Editing a nanobody against a Streptomyces anti-sigma factor antagonist

The target is an anti-sigma factor antagonist from Streptomyces: MTEETSWLGGTAPDWPGGRAQNCVRVSECAEPGAWVVKVEGALDMDSMDPFAQALMAAAHRMPRVVVDASGVIFADSMFLNLLLRVRPETHVVVAAPRPNLRRLLELTGVDRVLDVCETVSDALS

The starting nanobody, numbered sequentially like the target: QVQLVESGGGLVQPGGSLRLSCAASGFTLSGAIQSWVRQAPGEGFEWVSSIFVDGIIFDGDSAKGRFTTSRDDAKNTLYLQMSNLQPEDTGVYYCATISGYRRRHLEDSWGQGTQVTVSS

Predicted structure:
Amino acid sequence: MTEETSWLGGTAPDWPGGRAQNCVRVSECAEPGAWVVKVEGALDMDSMDPFAQALMAAAHRMPRVVVDASGVIFADSMFLNLLLRVRPETHVVVAAPRPNLRRLLELTGVDRVLDVCETVSDALS
Amino acid sequence: QVQLVESGGGLVQPGGSLRLSCAASGFTLSGAIQSWVRQAPGEGFEWVSSIFVDGIIFDGDSAKGRFTTSRDDAKNTLYLQMSNLQPEDTGVYYCATISGYRRRHLEDSWGQGTQVTVSS
Repeated sequence: MTEETSWLGGTAPDWPGGRAQNCVRVSECAEPGAWVVKVEGALDMDSMDPFAQALMAAAHRMPRVVVDASGVIFADSMFLNLLLRVRPETHVVVAAPRPNLRRLLELTGVDRVLDVCETVSDALS
Repeated sequence: QVQLVESGGGLVQPGGSLRLSCAASGFTLSGAIQSWVRQAPGEGFEWVSSIFVDGIIFDGDSAKGRFTTSRDDAKNTLYLQMSNLQPEDTGVYYCATISGYRRRHLEDSWGQGTQVTVSS
């Protein structure tokens, strides 16, 4: 708490990769009755597209989409809006959010309008 | 200097209405998410509603059908219109703004709260 800094800087987090900041990695895995979309990195307006495309495609095809958030180091309101946008189309479950993302989900109420699990395994059962 | 100031609380009878305001200074509300959160006497915090940057609103179970959240960007003010208030709605109502952050820490700012008392 005492190490909090300016909230509205708008810059990418400390992410390796030289001048190509905002390295976001998306990987996908099929499971029985579900599609797992893992996303890693800092998610904002500039880096959201690969995740958004994977999520929306999965939502059209699968009755359950598990977002493995274990690698999400930062997310803003655009990430939350995207989850809520696909919520009517599929059963969206957010799995393994790190503490700062979990706090964001709690303070915004998103954890009350979609399912949040501690592990991907829980989200699949 | 980020500051949120709630106002509009008071004492009302069951079935009554109140309009809470949350005026922001030192930053612009439209660039962040805002939430209304309440705390009843002797209890923890309860999420009431949120308004997102794009204006989409999500309501908690206690708010559905009775409370309306809005944001006036020109006045930089968040509102909670409360109707059909019941004794269970008694508590301190806070507004909070939640924004992006540096160094991977969530940043939130809270007002001091405004008391709503429903009794009689």

Every structure, and the effect of every edit, comes from computational prediction rather than measurement.

1. In the binder's CDR3, Y101 rests against target F74 and H105 has no lasting contact, so what follows from Y101M and H105G? A large predicted gain makes this candidate the running best. The pose shifts, and M101 nestles among target V72, I73, F74, A75, N100, L101 and L104, pairing backbones with A75. Binder S99 gains a backbone hydrogen bond with target S77, while binder D108 loses its salt bridge to target R103. Flexible methionine probably fits a hydrophobic recess that tyrosine cannot, though glycine may also help the loop settle.

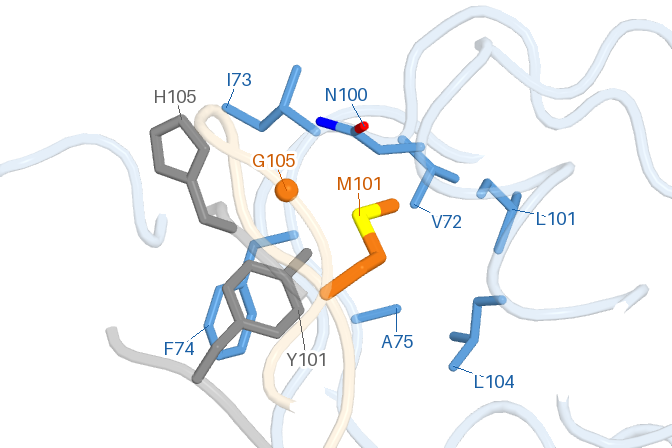
Y101M and H105G near target F74, A75 and L104, with the old binder overlaid on the new pose, old side chains gray, new ones orange and target residues blue. Dashes in these pictures mark polar contacts in a single prediction; the text counts only contacts that most of the models share.

2. The binder's own R103, in CDR3, hydrogen-bonds through its backbone to target N100. What does R103K do? The prediction is essentially unchanged, and arginine stays. K103 keeps that bond and pairs backbones with target I73. Main-chain bonds plausibly work with either long, positive side chain.

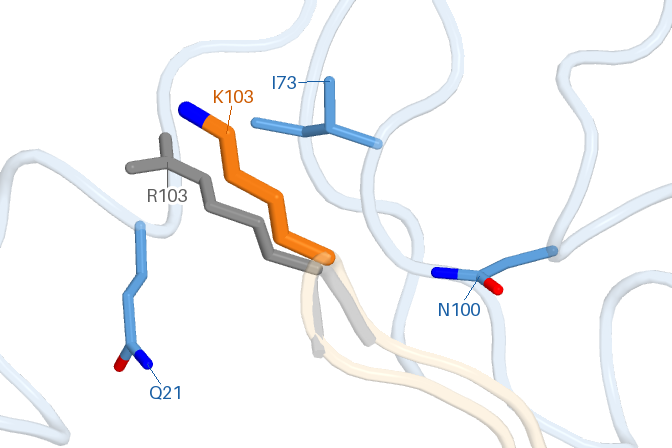
R103K beside target Q21, I73 and N100.

3. What about S35W in CDR1, where serine hydrogen-bonds to the backbone of target L107? It brings a large predicted loss and is dropped. W35 keeps the bond and presses against target L107 and T108, but binder I98 trades those two for target L104, and binder R102 loses its bond to target N100. The bulky ring appears to crowd CDR3.

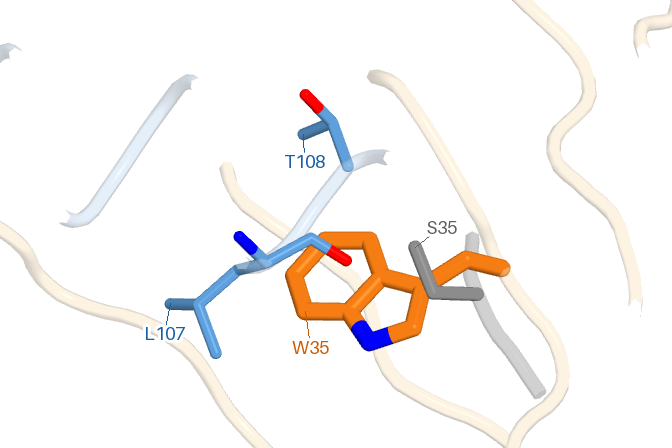
S35W beside target L107 and T108.

4. In CDR2, S50 bonds to the backbone of target T108 and F58 covers target L84 and V113. In CDR3, G105 grazes target N100 and R103, and L106 lies against target R103, L104 and L107. How do S50K, F58Y, G105D and L106F fare together? The predicted loss is large, and the running best stands. No reliable pose emerges, so contacts cannot explain it, though added bulk and charge may be hard to accommodate.

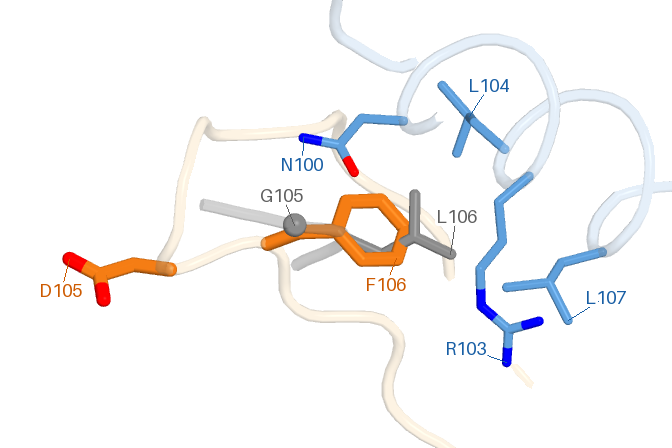
L106F and G105D with target N100, R103, L104 and L107.

5. Also in CDR2, F52 meets target L80, L84 and V110, and D54 brushes target N81. What if F52W and D54S join F58S and L106H, at the positions covering target V113 and L107? This too is a large predicted loss, and the edits are discarded. The binder's placement is uncertain. Making two hydrophobic contacts polar while enlarging a third is a possible cause.

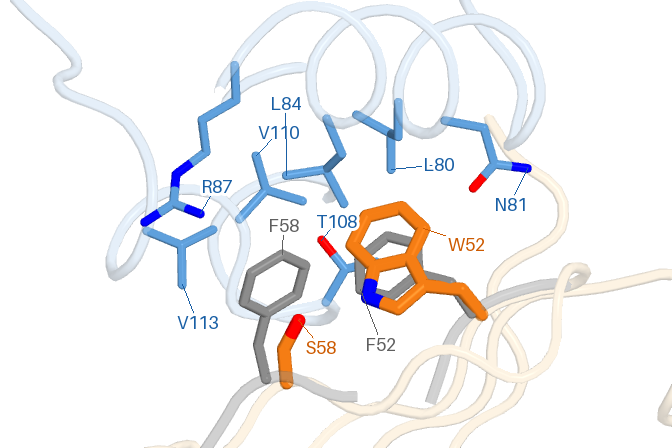
F52W and F58S with target L80, L84, V110 and V113.

6. Binder R102, in CDR3, leans on target F74 and bonds through its backbone to target N100. Which way does R102S move the prediction? It gives a predicted gain and becomes the running best. Serine keeps both interactions, so contacts do not explain the difference. Perhaps this turn of the loop has no use for a long, charged side chain.

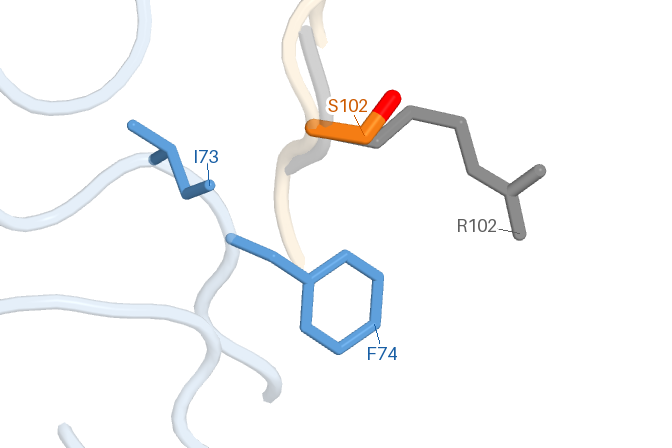
R102S beside target I73 and F74.

7. T28 and G31 in CDR1 make no persistent contact, binder R103 engages target I73 and N100, and binder G105 skims N100. What comes of T28N, G31R, R103P and G105H? The prediction holds about level, and none is adopted. The CDR1 positions remain uninvolved and H105 stays peripheral. P103 lacks an amide hydrogen and gives up the backbone bond with target I73, but still touches it and bonds to N100, which may suffice.

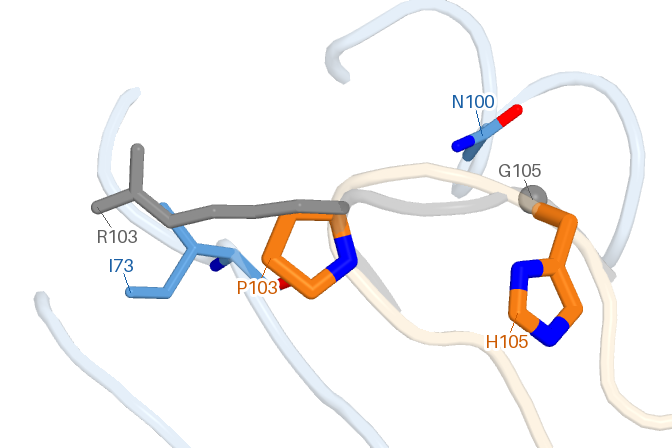
R103P and G105H beside target I73 and N100.

8. Binder M101 sits between the target's I73–A75 loop and helical N100, L101 and L104, while binder G105 only grazes N100. Where do M101V and G105N lead? They lead to a large predicted loss and are set aside. V101 reaches only target F74, N105 remains marginal, and binder S102 and R103 lose their bonds to target N100. Short, branched valine probably cannot anchor the loop, although the edits are not separated.

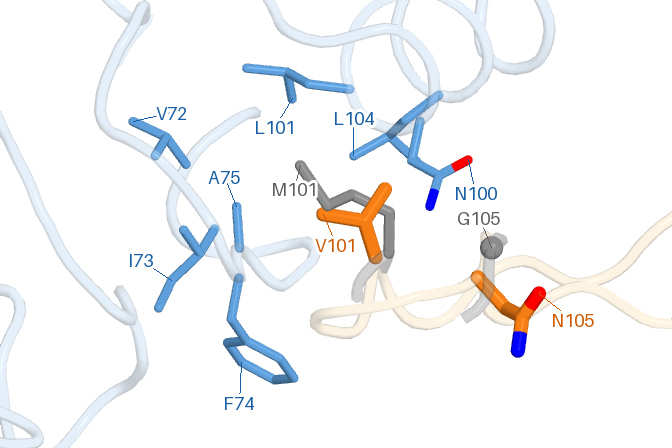
M101V and G105N with target F74, A75, N100 and L104.

9. Within CDR3, G100 lightly meets target A75–S77 and L104, S102 engages target F74 and N100, and L106 and D108 share target L107. How does a candidate with G100R, S102H, L106V and D108N compare? It shows a predicted loss and is not kept. R100 lies against target F74 and D76, and the other three retain their partners, but binder R103 loses its backbone bond with target I73. The loop may be subtly distorted.

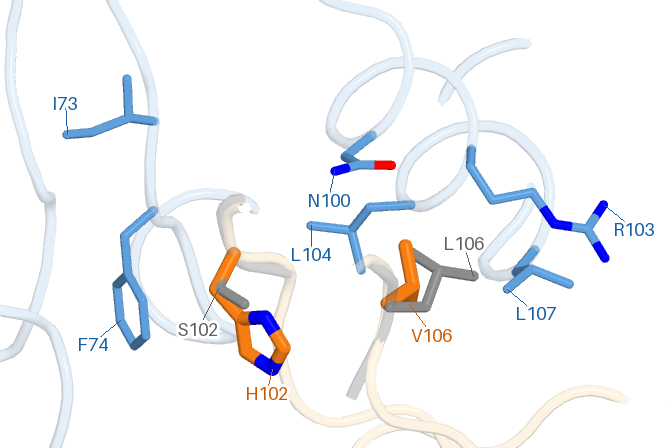
L106V and S102H with target F74, N100, R103 and L107.

10. V53 in CDR2 brushes target S77 and N81, while the backbones of binder S99, S102 and R103 bond to target S77, N100 and I73. What happens with V53N, S99D, S102G and R103V? A large predicted loss leaves the running best in place. N53 gains hydrogen bonds to target S77 and N81, yet those CDR3 backbone bonds vanish and V103 moves to target L107. The new bonds apparently cannot offset a rearranged CDR3.

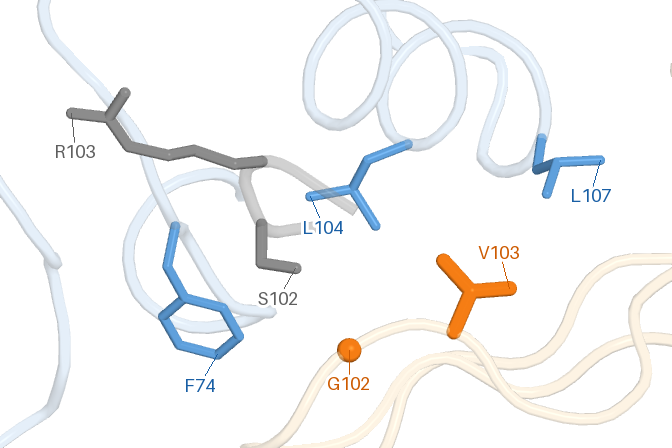
R103V and S102G near target F74, L104 and L107, with the old binder overlaid on the new pose.

11. Binder F52 and F58 cover the patch around target L84, binder G100 skims the target's A75–S77 stretch, and binder D108 touches target L107. What should we expect from F52P, F58R, G100A and D108Y? The result is a large predicted loss, and nothing carries forward. Without a dependable pose the cause is open, but proline could distort CDR2 and arginine brings charge to a hydrophobic surface.

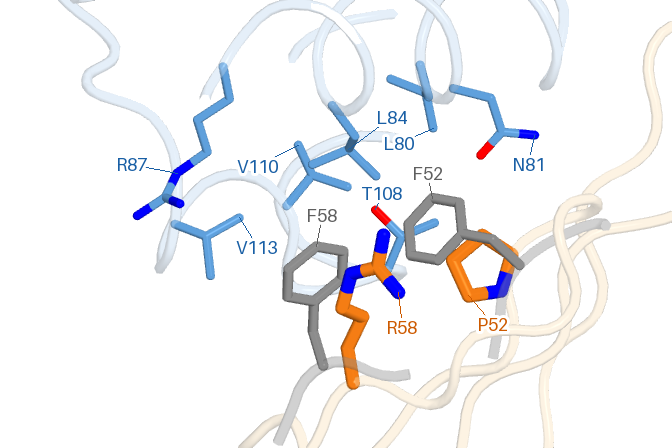
F58R and F52P with target L80, L84, R87 and V113.

12. Binder G100, M101, S102 and G105 line the site around target F74, A75 and N100. How does it receive G100I, M101W, S102R and G105E? The candidate is rejected with a large predicted loss. I100 contacts target F74 and D76, but W101 merely grazes F74, and R102 and E105 have no stable partner. Tryptophan may be too large for methionine's recess, though the other edits could also unseat the loop.

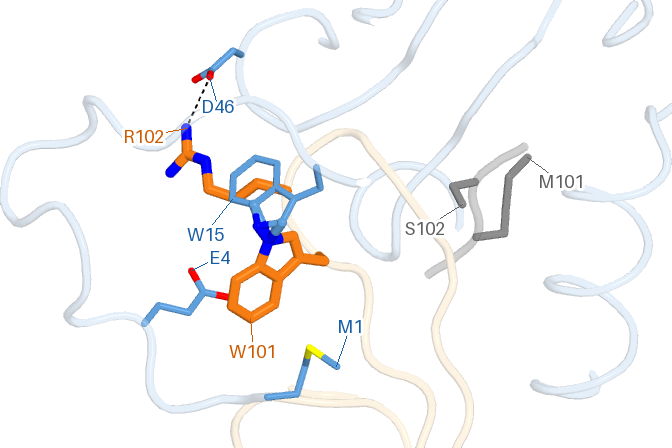
M101W and S102R with target M1, E4, W15 and D46, the old binder overlaid on the new pose.

13. With binder F58 against target L84 and V113, and binder R104 just reaching target N100, what do F58S and R104G change? They cause a large predicted loss, and neither stays. S58 only skims target G109 and V113, G104 remains peripheral, and binder R103 loses its backbone bond with target I73. Lost hydrophobic coverage is a likely reason, possibly alongside a looser CDR3.

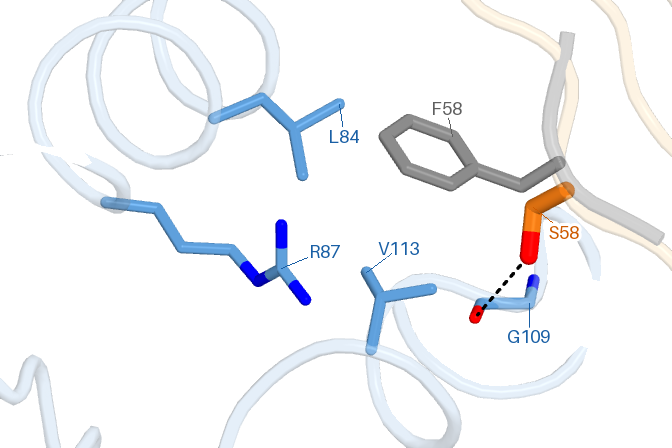
F58S with target L84, R87, G109 and V113.

14. Binder S99 pairs backbones with target S77, and binder S102 meets target F74 and N100. Do S99N and S102Q matter? They produce a predicted loss, so both serines remain. The same contacts persist and offer no explanation. A preference for serine over longer residues at binder position 102 would fit, but N99 may contribute.

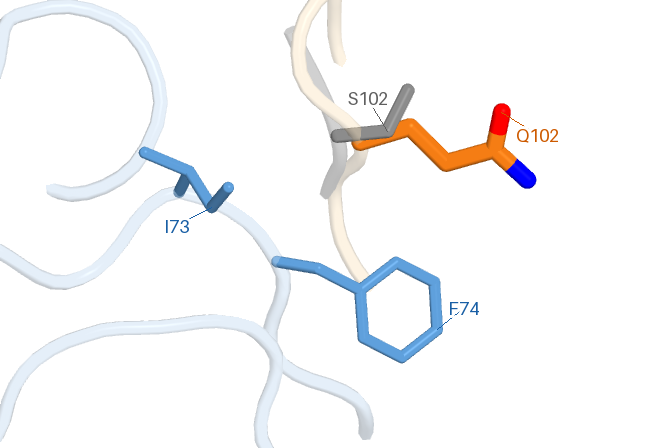
S102Q beside target I73 and F74.

15. Binder G31 has no regular partner, F58 covers target L84 and V113, S99 bonds to target S77, and R104 brushes target N100. What is the effect of G31R, F58L, S99K and R104D? A predicted gain carries all four into the running best. L58 adds target V110, while the other edited positions keep their roles. Binder F52 picks up target T108 as binder I98 releases it, and binder I56 reaches target L84. Leucine may let CDR2 fit more snugly, although the charge changes could matter too.

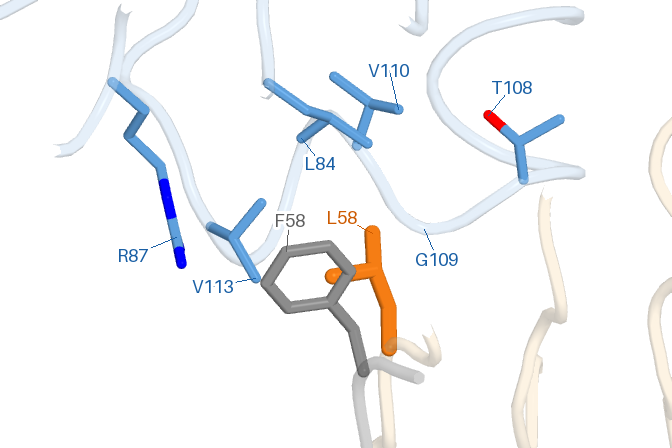
F58L with target L84, V110 and V113.

16. Binder K99 now holds the backbone bond with target S77. What if K99G removes its side chain? Almost no predicted change results, and lysine is retained. Glycine makes the same bond, suggesting that the main chain does the work here.

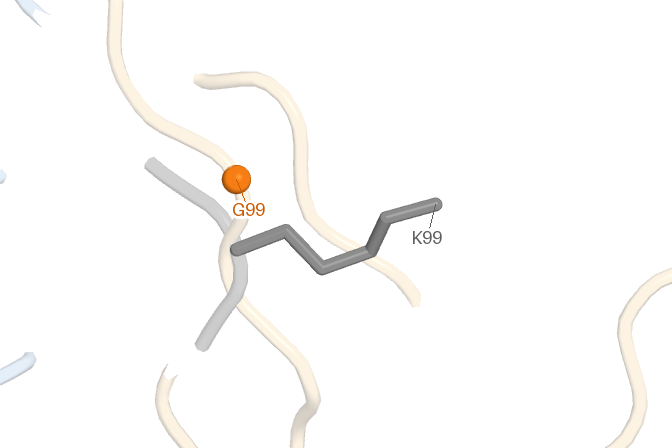
K99G, with no target residue close enough to draw.

17. Binder D54 grazes target N81, G100 skims target A75, D76 and L104, and binder M101 and S102 engage target F74 and N100. How do D54K, G100I, M101F and S102A turn out? A large predicted loss rules the candidate out. I100 spreads across target F74, D76, S77 and L104, but F101 and A102 scarcely reach F74, and K54 has no lasting contact. Binder D108 regains its salt bridge, while binder F52 loses target T108 and V110. Either the ring at 101 or the bulk beside it may dislodge the anchor.

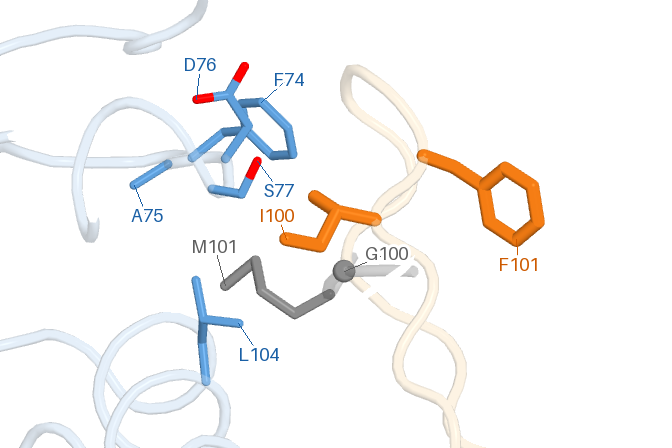
M101F and G100I near target F74, D76 and L104, with the old binder overlaid on the new pose.

The best design overall is candidate 15, which carries G31R, F58L, S99K, Y101M, R102S, R104D and H105G. It has a confidently modelled interface and a large predicted gain over the start.

Its sequence: QVQLVESGGGLVQPGGSLRLSCAASGFTLSRAIQSWVRQAPGEGFEWVSSIFVDGIILDGDSAKGRFTTSRDDAKNTLYLQMSNLQPEDTGVYYCATIKGMSRDGLEDSWGQGTQVTVSS

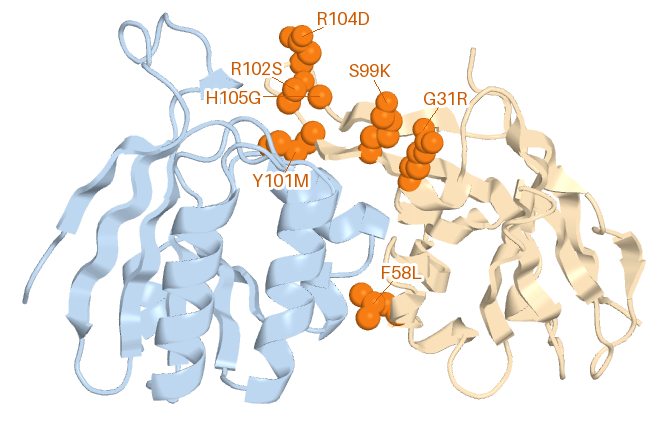
The final complex, with the target pale blue, the binder pale orange and side chains that differ from the start as orange spheres.

What, then, does this target want from a binder? The predictions favor a slender, flexible hydrophobic residue, methionine, at binder position 101, reaching between the target's I73–A75 loop and the helix bearing L104. Around it, they favor a CDR3 whose backbone bonds to target I73, A75, S77 and N100. Serine is preferred to arginine at binder position 102, while 99 and 103 tolerate some variety.

They also favor hydrophobic coverage: binder F52, I56 and L58 over target L80, L84, V110 and V113, and binder I98, L106 and W110 around target L107. Binder I33 and W47 flank target T108, and the small binder residues S35 and S50 bond to the neighboring target backbone.

The clearest thing to avoid is tryptophan at binder position 35. Valine or aromatic residues at 101, replacements for G100, and serine or arginine at 58 also look unfavorable, though that evidence comes only from combined edits. In these predictions, a new contact does not pay when CDR3 loses its seat.